# Side-chain changes in a minibinder against CutA

The target was the divalent-cation tolerance protein CutA from Pseudomonadota.

Target sequence: MRRVTTLLVLTNLPDQAAARSLAEQLVAARLAACVNILAPCRSVYRWQGEVETADEVPLLIKTSSERFAELAAAIRASHPYELPEVVALEIAAGLPEYLAWVTAETAPSA

Starting binder sequence: DEEEERAKRMIRKLKRELRRLKRRVRRAIKKGNLKDVDLVIYILLYDFARHVIRKAYETGNYKKFYRQFKQFYRKIRKLIRKLESLD

The two are predicted to dock like this:
């Protein structure tokens, strides 16, 4: 039986308005416990043979392993980009009460 | 110019599909057939697409956003087809 873990999920949106909308909907639907909307960054990447740059707004999303598949599906299906960045890192350690809160806030509906 | 007019035509197509999506979502809610994840996808698609259209209007530069219009058009139609299969 797999145990529930807590995840830090990274994704980028093209502007502040999109970032706020995603953050609010993910929290409202209990797909995330918390979303930090960071200051804009400059992204540099290769796409279709060319090096491109873009200004983006990073999001740090705290969620549980139970909700990741639904979270990723929601982002992929709605995102302005064809291949959105959605990367999860397992949280190796944290304040136990905080991690328990993340799991509780993202528990699937009974 | 030709690129700008093509982008404006895509906006019209996109607005039409947003209206269709809204009707399909309302119908699915009424029937109790809408999954929570699909509701989230609808809300985000609706909001993101309208946001990009608003940006194009505010800047007057429609061709700048053409790729995004096409991406939203495809994603909205995909959700519409999913919801139609529930009928």

All structures were computed, and the binding outcomes derive from those predictions rather than from measurement.

## 1. R67Q

R67Q probably made no real difference to predicted affinity. Neither arginine nor glutamine at this site on the binder's third helix held a steady target contact. The starting design remained the parent sequence.

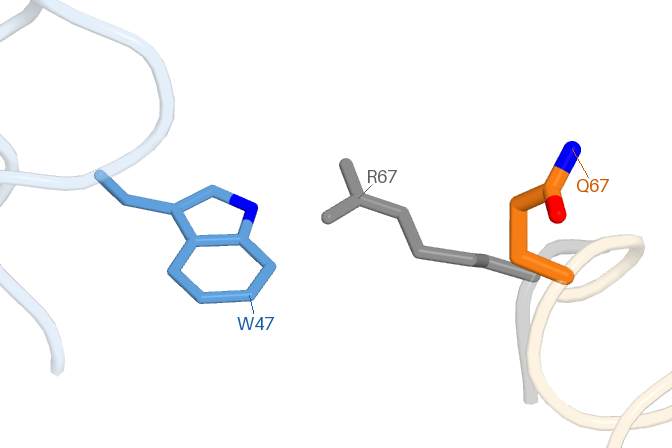
R67Q near target Trp47, with the old side chain gray, the new one orange and target residues blue. The close-ups each come from a single predicted structure, whose polar contacts are dashed; the text follows the consensus of the predictions, so the two can differ.

## 2. V40A/F72N

Given V40A/F72N, predicted binding dropped sharply. Binder Val40, on helix 2, had rested against target Leu31, and binder Phe72, on helix 3, against target Pro80. The candidate could not be placed reliably, perhaps because both changes removed nonpolar surface.

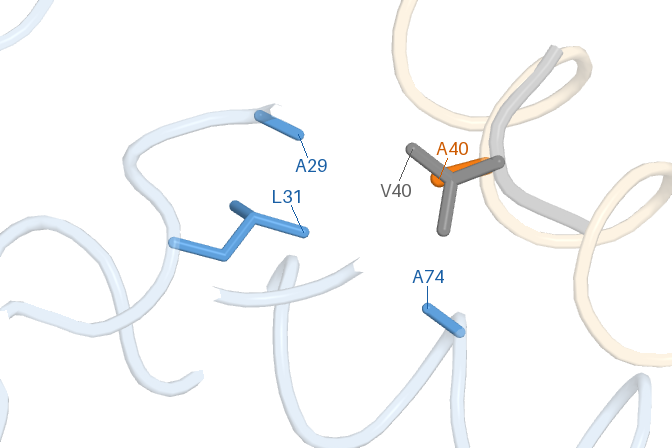
V40A, overlaid on the parent pose, beside target Ala29, Leu31 and Ala74.

## 3. V37Y/I41Y

Carrying V37Y/I41Y, the modelled complex appeared far less stable than the parent's. Binder Val37 and Ile41 had lain along a target helix, at Glu70 and Ala74/Ala77 respectively. No dependable arrangement emerged, and two tyrosines may have been too bulky for such close packing.

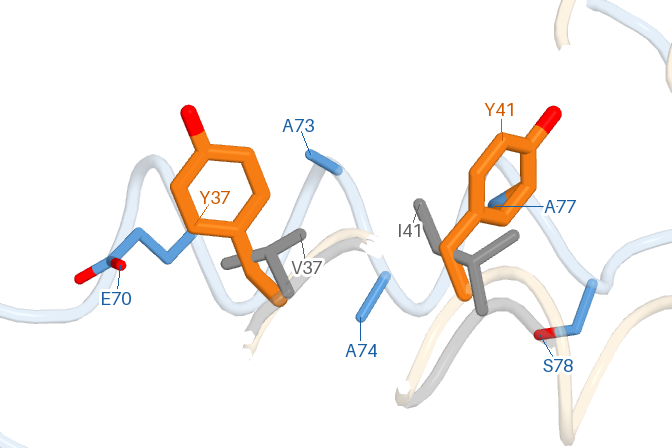
V37Y/I41Y facing target Glu70, Ala74 and Ala77.

## 4. I43N

The prediction for I43N was a large gain in affinity. Binder Ile43, on helix 2, had only packed against target Gln25. Asparagine kept that contact and added a hydrogen bond, suggesting that the target's amide preferred a polar partner. Elsewhere, binder Arg67 gained a salt bridge to target Glu52, and binder Gln68 reached target Pro80. This candidate became the parent sequence.

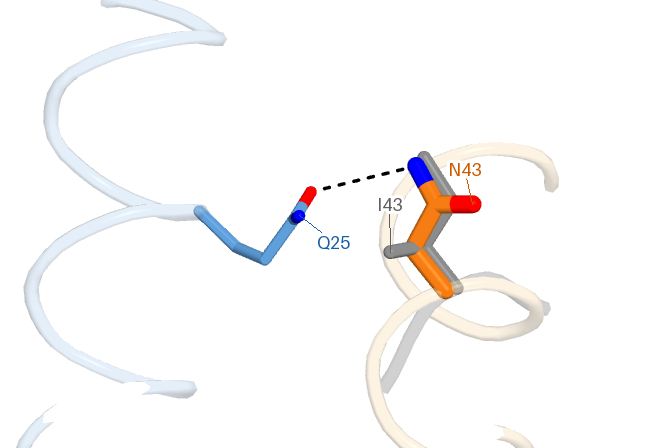
I43N beside target Gln25.

## 5. F48T/Q68L

With F48T/Q68L, computed binding fell steeply. Binder Phe48, on helix 2, had spanned target Ala18, Ser21, Ser78 and Pro80, sharing the proline with binder Gln68. The candidate's placement was uncertain. Threonine probably could not fill the ring's space, although neither change was tested alone.

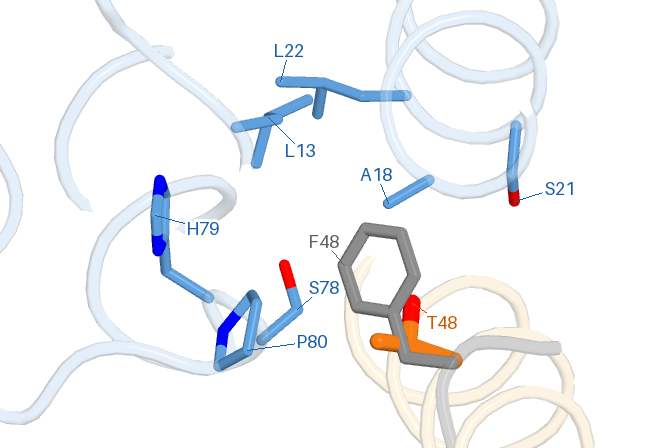
F48T among target Ala18, Ser21, Ser78 and Pro80.

## 6. H51R/K75S

The predicted complex bearing H51R/K75S looked much less stable than the parent's. Binder Lys75, on helix 3, had hydrogen-bonded to the backbone of target Arg76, His79 and Tyr81, whereas the short serine bonded only to that of target Ala77. Binder Arg51 also lost histidine's hydrogen bond to target Asp15, so either loss could have contributed.

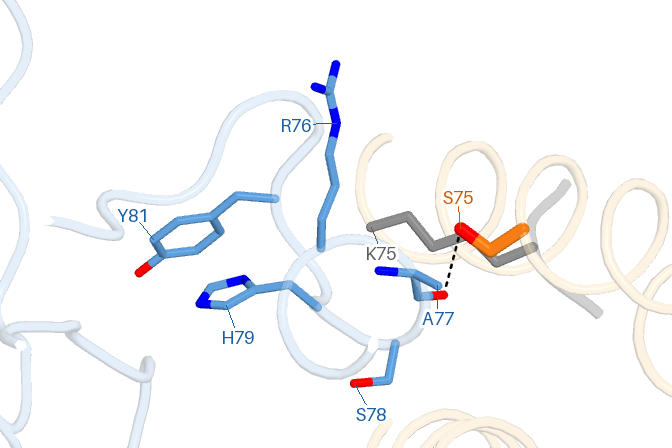
K75S with target Arg76, Ala77, His79 and Tyr81.

## 7. F48W/K75W

F48W/K75W read as a large loss in predicted affinity. Binder Trp48 touched more of the target, adding Leu13, Leu22 and His79, but binder Trp75 made none of lysine's backbone hydrogen bonds. The extra packing apparently could not compensate, or itself crowded the site.

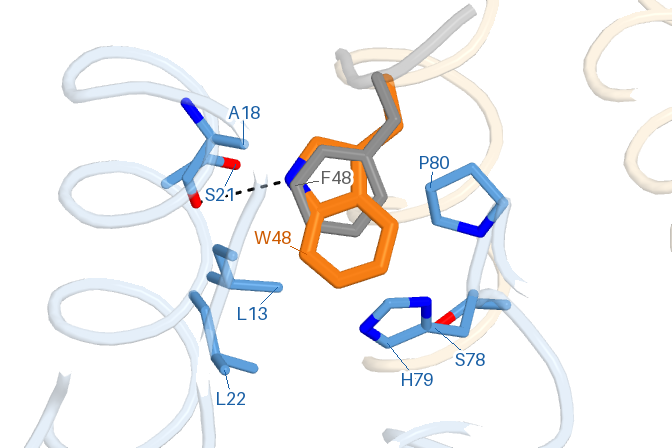
F48W among target Leu13, Ala18, Leu22 and His79.

## 8. H51Y/F72M

Given H51Y/F72M, expected binding stayed level. Binder Tyr51 exchanged a hydrogen bond to target Asp15 for one to Ser21. Binder Met72 still covered target Pro80, suggesting that this contact needed no aromatic ring.

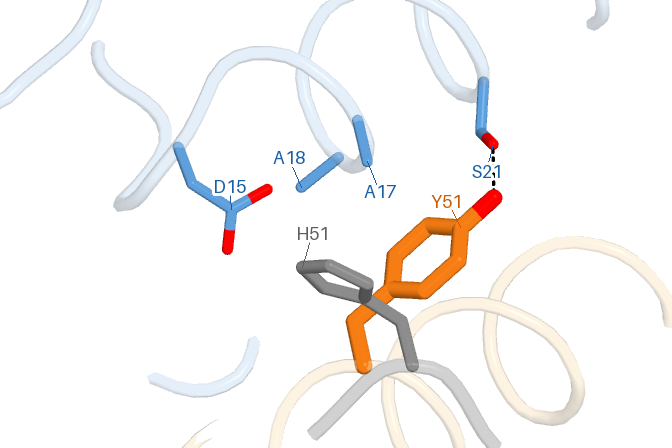
H51Y near target Asp15, Ala17, Ala18 and Ser21.

## 9. R67K/F72P

Carrying R67K/F72P, the computed complex appeared less stable than the parent's. Binder Lys67 kept the charge but lost the salt bridge to target Glu52, while binder Pro72 only grazed target Pro80. Proline, lacking a backbone amide hydrogen, may also have disturbed helix 3.

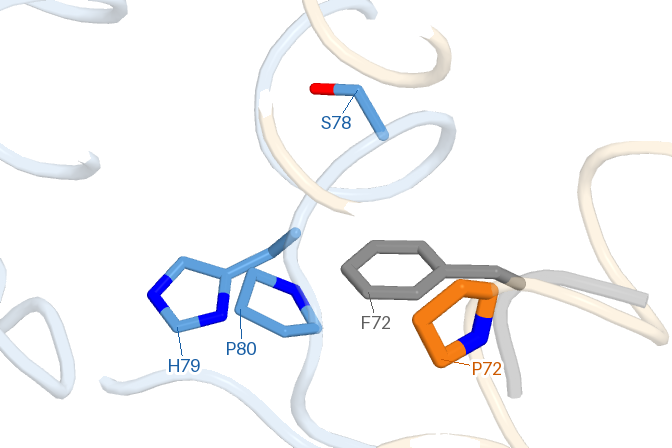
F72P opposite target Ser78, His79 and Pro80.

## 10. D47S/F48Y

For D47S/F48Y, predicted affinity was probably little changed. Binder Ser47 hydrogen-bonded to target Ser21, which aspartate had scarcely reached. Binder Tyr48 preserved the ring's contacts with target Ala18, Ser78 and Pro80, which may explain the tolerance.

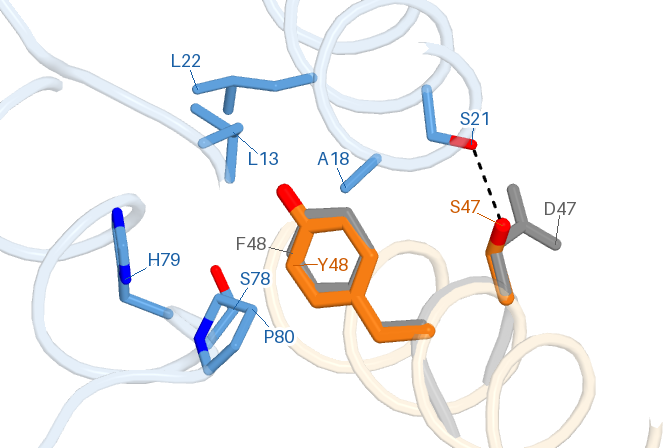
D47S/F48Y with target Ala18, Ser21, Ser78 and Pro80.

## 11. D47A/Q68N

Modelled binding declined with D47A/Q68N. Binder position 47 remained marginal to target Ser21, while binder Asn68, one methylene shorter than glutamine, nearly lost target Pro80. That retreat, or the loss of binder Arg67's salt bridge, may have been responsible.

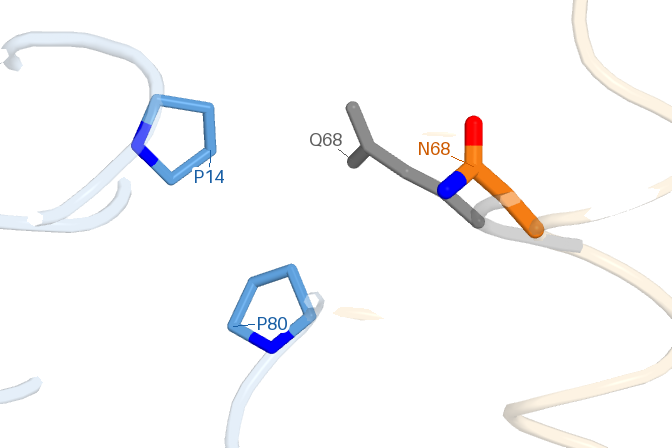
Q68N near target Pro14 and Pro80.

## 12. Q68M/F72L

With Q68M/F72L, the predicted complex appeared more stable than the parent's. Binder Met68 reached target Pro14 as well as Pro80, and binder Leu72 retained the latter contact. A flexible, nonpolar chain plausibly suited the two proline rings, though the gain belonged to the pair of changes. Both were carried forward.

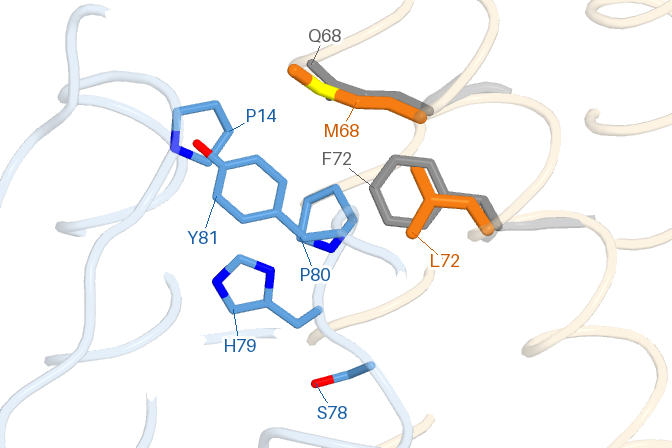
Q68M/F72L facing target Pro14 and Pro80.

## 13. D47H/F48Y

The prediction for D47H/F48Y was a loss in affinity. In the new parent sequence, binder Asp47 hydrogen-bonded to target Ser21, whereas histidine found no lasting partner. Binder Tyr48 shifted from target Leu13, Ser78 and His79 toward Pro14 and Asp15. Since tyrosine had been tolerated in candidate 10, its effect may have depended on its neighbors.

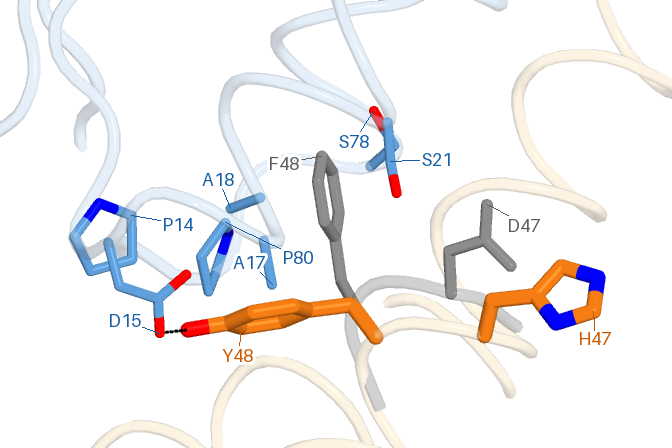
D47H/F48Y with target Pro14, Asp15, Ser21 and Pro80.

## 14. H51N/Q71A

Given H51N/Q71A, predicted binding rose. Binder Asn51 traded histidine's contacts with target Ala17, Ala18 and Ser21 for a hydrogen bond to Asp15. Binder Ala71 released target Tyr81 but stayed against Glu82. Salt bridges formed from binder Lys55 to target Asp15 and from binder Arg74 to target Glu82, perhaps because the smaller side chains made room. This candidate became the parent sequence.

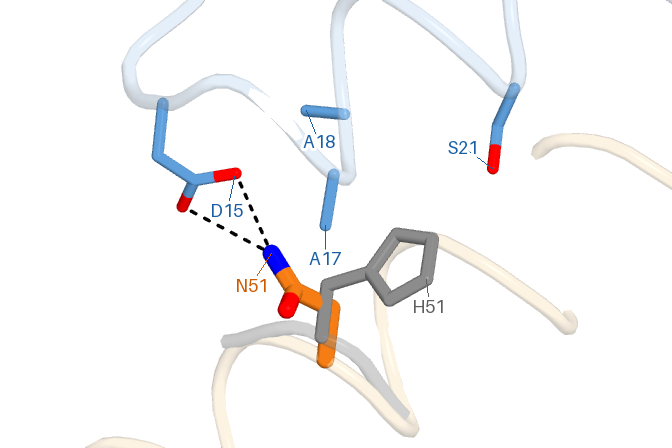
H51N beside target Asp15, Ala17, Ala18 and Ser21.

## 15. L45F/M68I

Bearing L45F/M68I, the modelled complex seemed far less stable than the parent's. Binder Leu45 had met target Ser78, and binder Met68 the two target prolines. No trustworthy pose resulted, so crowding by phenylalanine and the shorter reach of isoleucine remained conjectures.

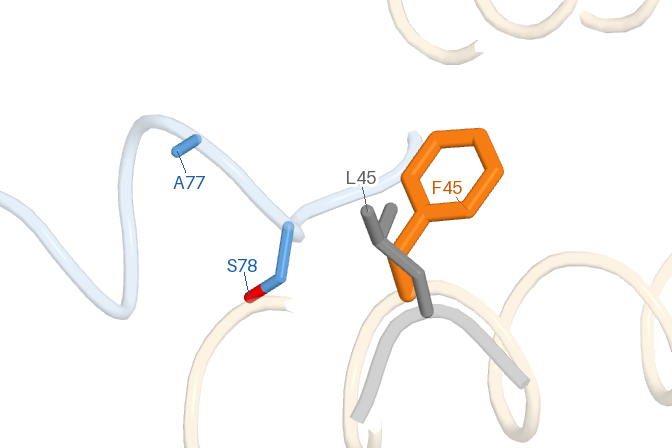
L45F next to target Ala77 and Ser78.

## 16. M68Q/R74K

M68Q/R74K probably left computed affinity much as it was. Binder Gln68 now touched both target Pro14 and Pro80, so methionine was not essential for that reach. Binder Lys74 lost the salt bridge to target Glu82, at little apparent cost.

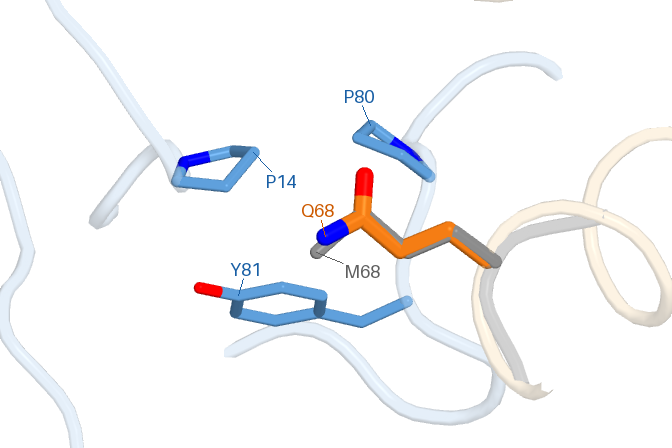
M68Q with target Pro14, Pro80 and Tyr81.

## 17. L44V/F48P

Expected binding fell heavily with L44V/F48P. Binder Val44 kept target Leu22, Gln25 and Ser78 but lost Ser21, and binder Pro48 retained only target Ala18. Removing the ring and placing proline within helix 2 were both plausible causes.

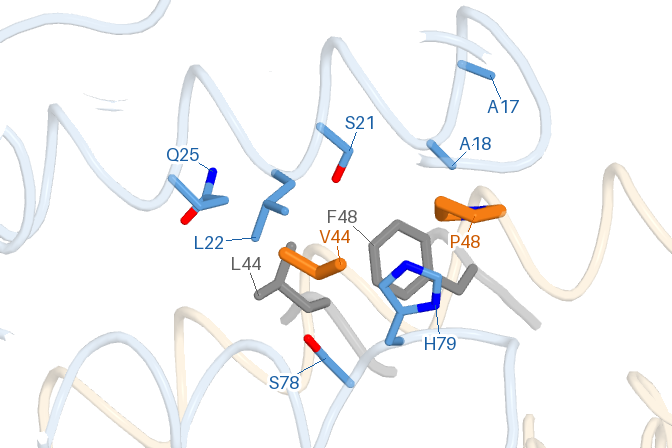
L44V/F48P among target Ala18, Ser21, Leu22, Gln25 and Ser78.

## 18. V40L

Carrying V40L, the predicted complex appeared about as stable as the parent's. Binder Val40 had by now only skimmed the target. Leucine settled against target Gln25, whose hydrogen bond passed from binder Asn43 to binder Asp47 in a seemingly even exchange.

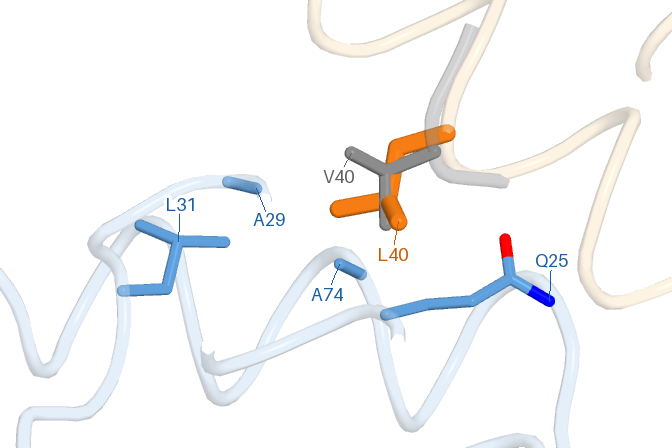
V40L near target Gln25, Ala29, Leu31 and Ala74.

## 19. R20K/I76A

The reading on R20K/I76A was probably no real difference in modelled affinity. Neither binder position, on helices 1 and 3 respectively, engaged the target steadily before or after. Hydrogen bonds to target Gln25 and Ser21 disappeared elsewhere, and the contacts did not explain why this was tolerated.

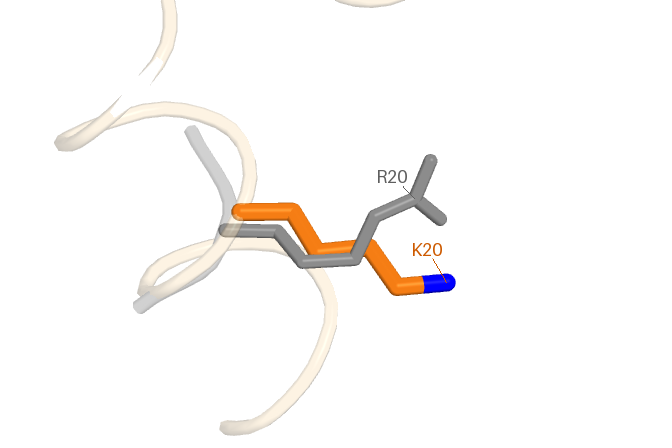
R20K, with no target residue close enough to be drawn.

## The resulting design and what the predictions favored

Candidate 14 was the best overall, carrying I43N/H51N/Q68M/Q71A/F72L, and was predicted to bind far better than the starting design.

Final binder sequence: DEEEERAKRMIRKLKRELRRLKRRVRRAIKKGNLKDVDLVIYNLLYDFARNVIRKAYETGNYKKFYRMFKALYRKIRKLIRKLESLD

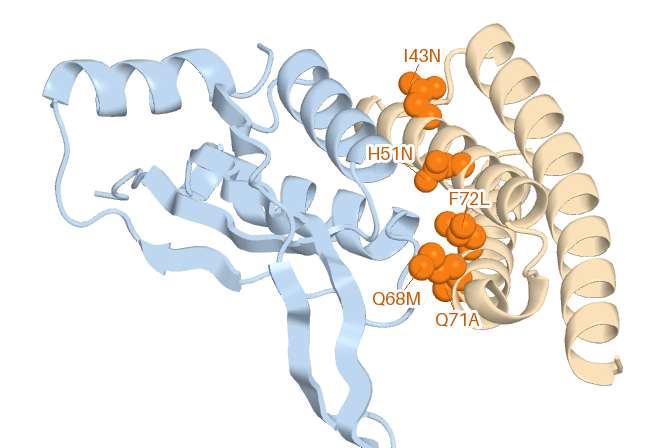
The final complex, with the target pale blue, the binder pale orange and side chains differing from the start as orange spheres.

The predictions favored a nonpolar center on binder helix 2: Ile41, Leu44 and Leu45, with a phenylalanine-sized ring at 48 between target Ala18 and Pro80. On helix 3, they favored a long, flexible chain at 68 and a sizeable nonpolar one at 72 against the target's proline surface.

Around this center, the preferred binder residues were Asn43 facing target Gln25, Asn51 and Lys55 facing target Asp15, a small Ala71 beside target Glu82, and Lys75 reaching the target backbone. Among the gains, only I43N was isolated.

The predictions disfavored proline in the interface helices, paired tyrosines at 37 and 41, small residues at 48 and replacement of Lys75, as well as V40A/F72N and L45F/M68I. Each of these cautions rested on changes made in pairs.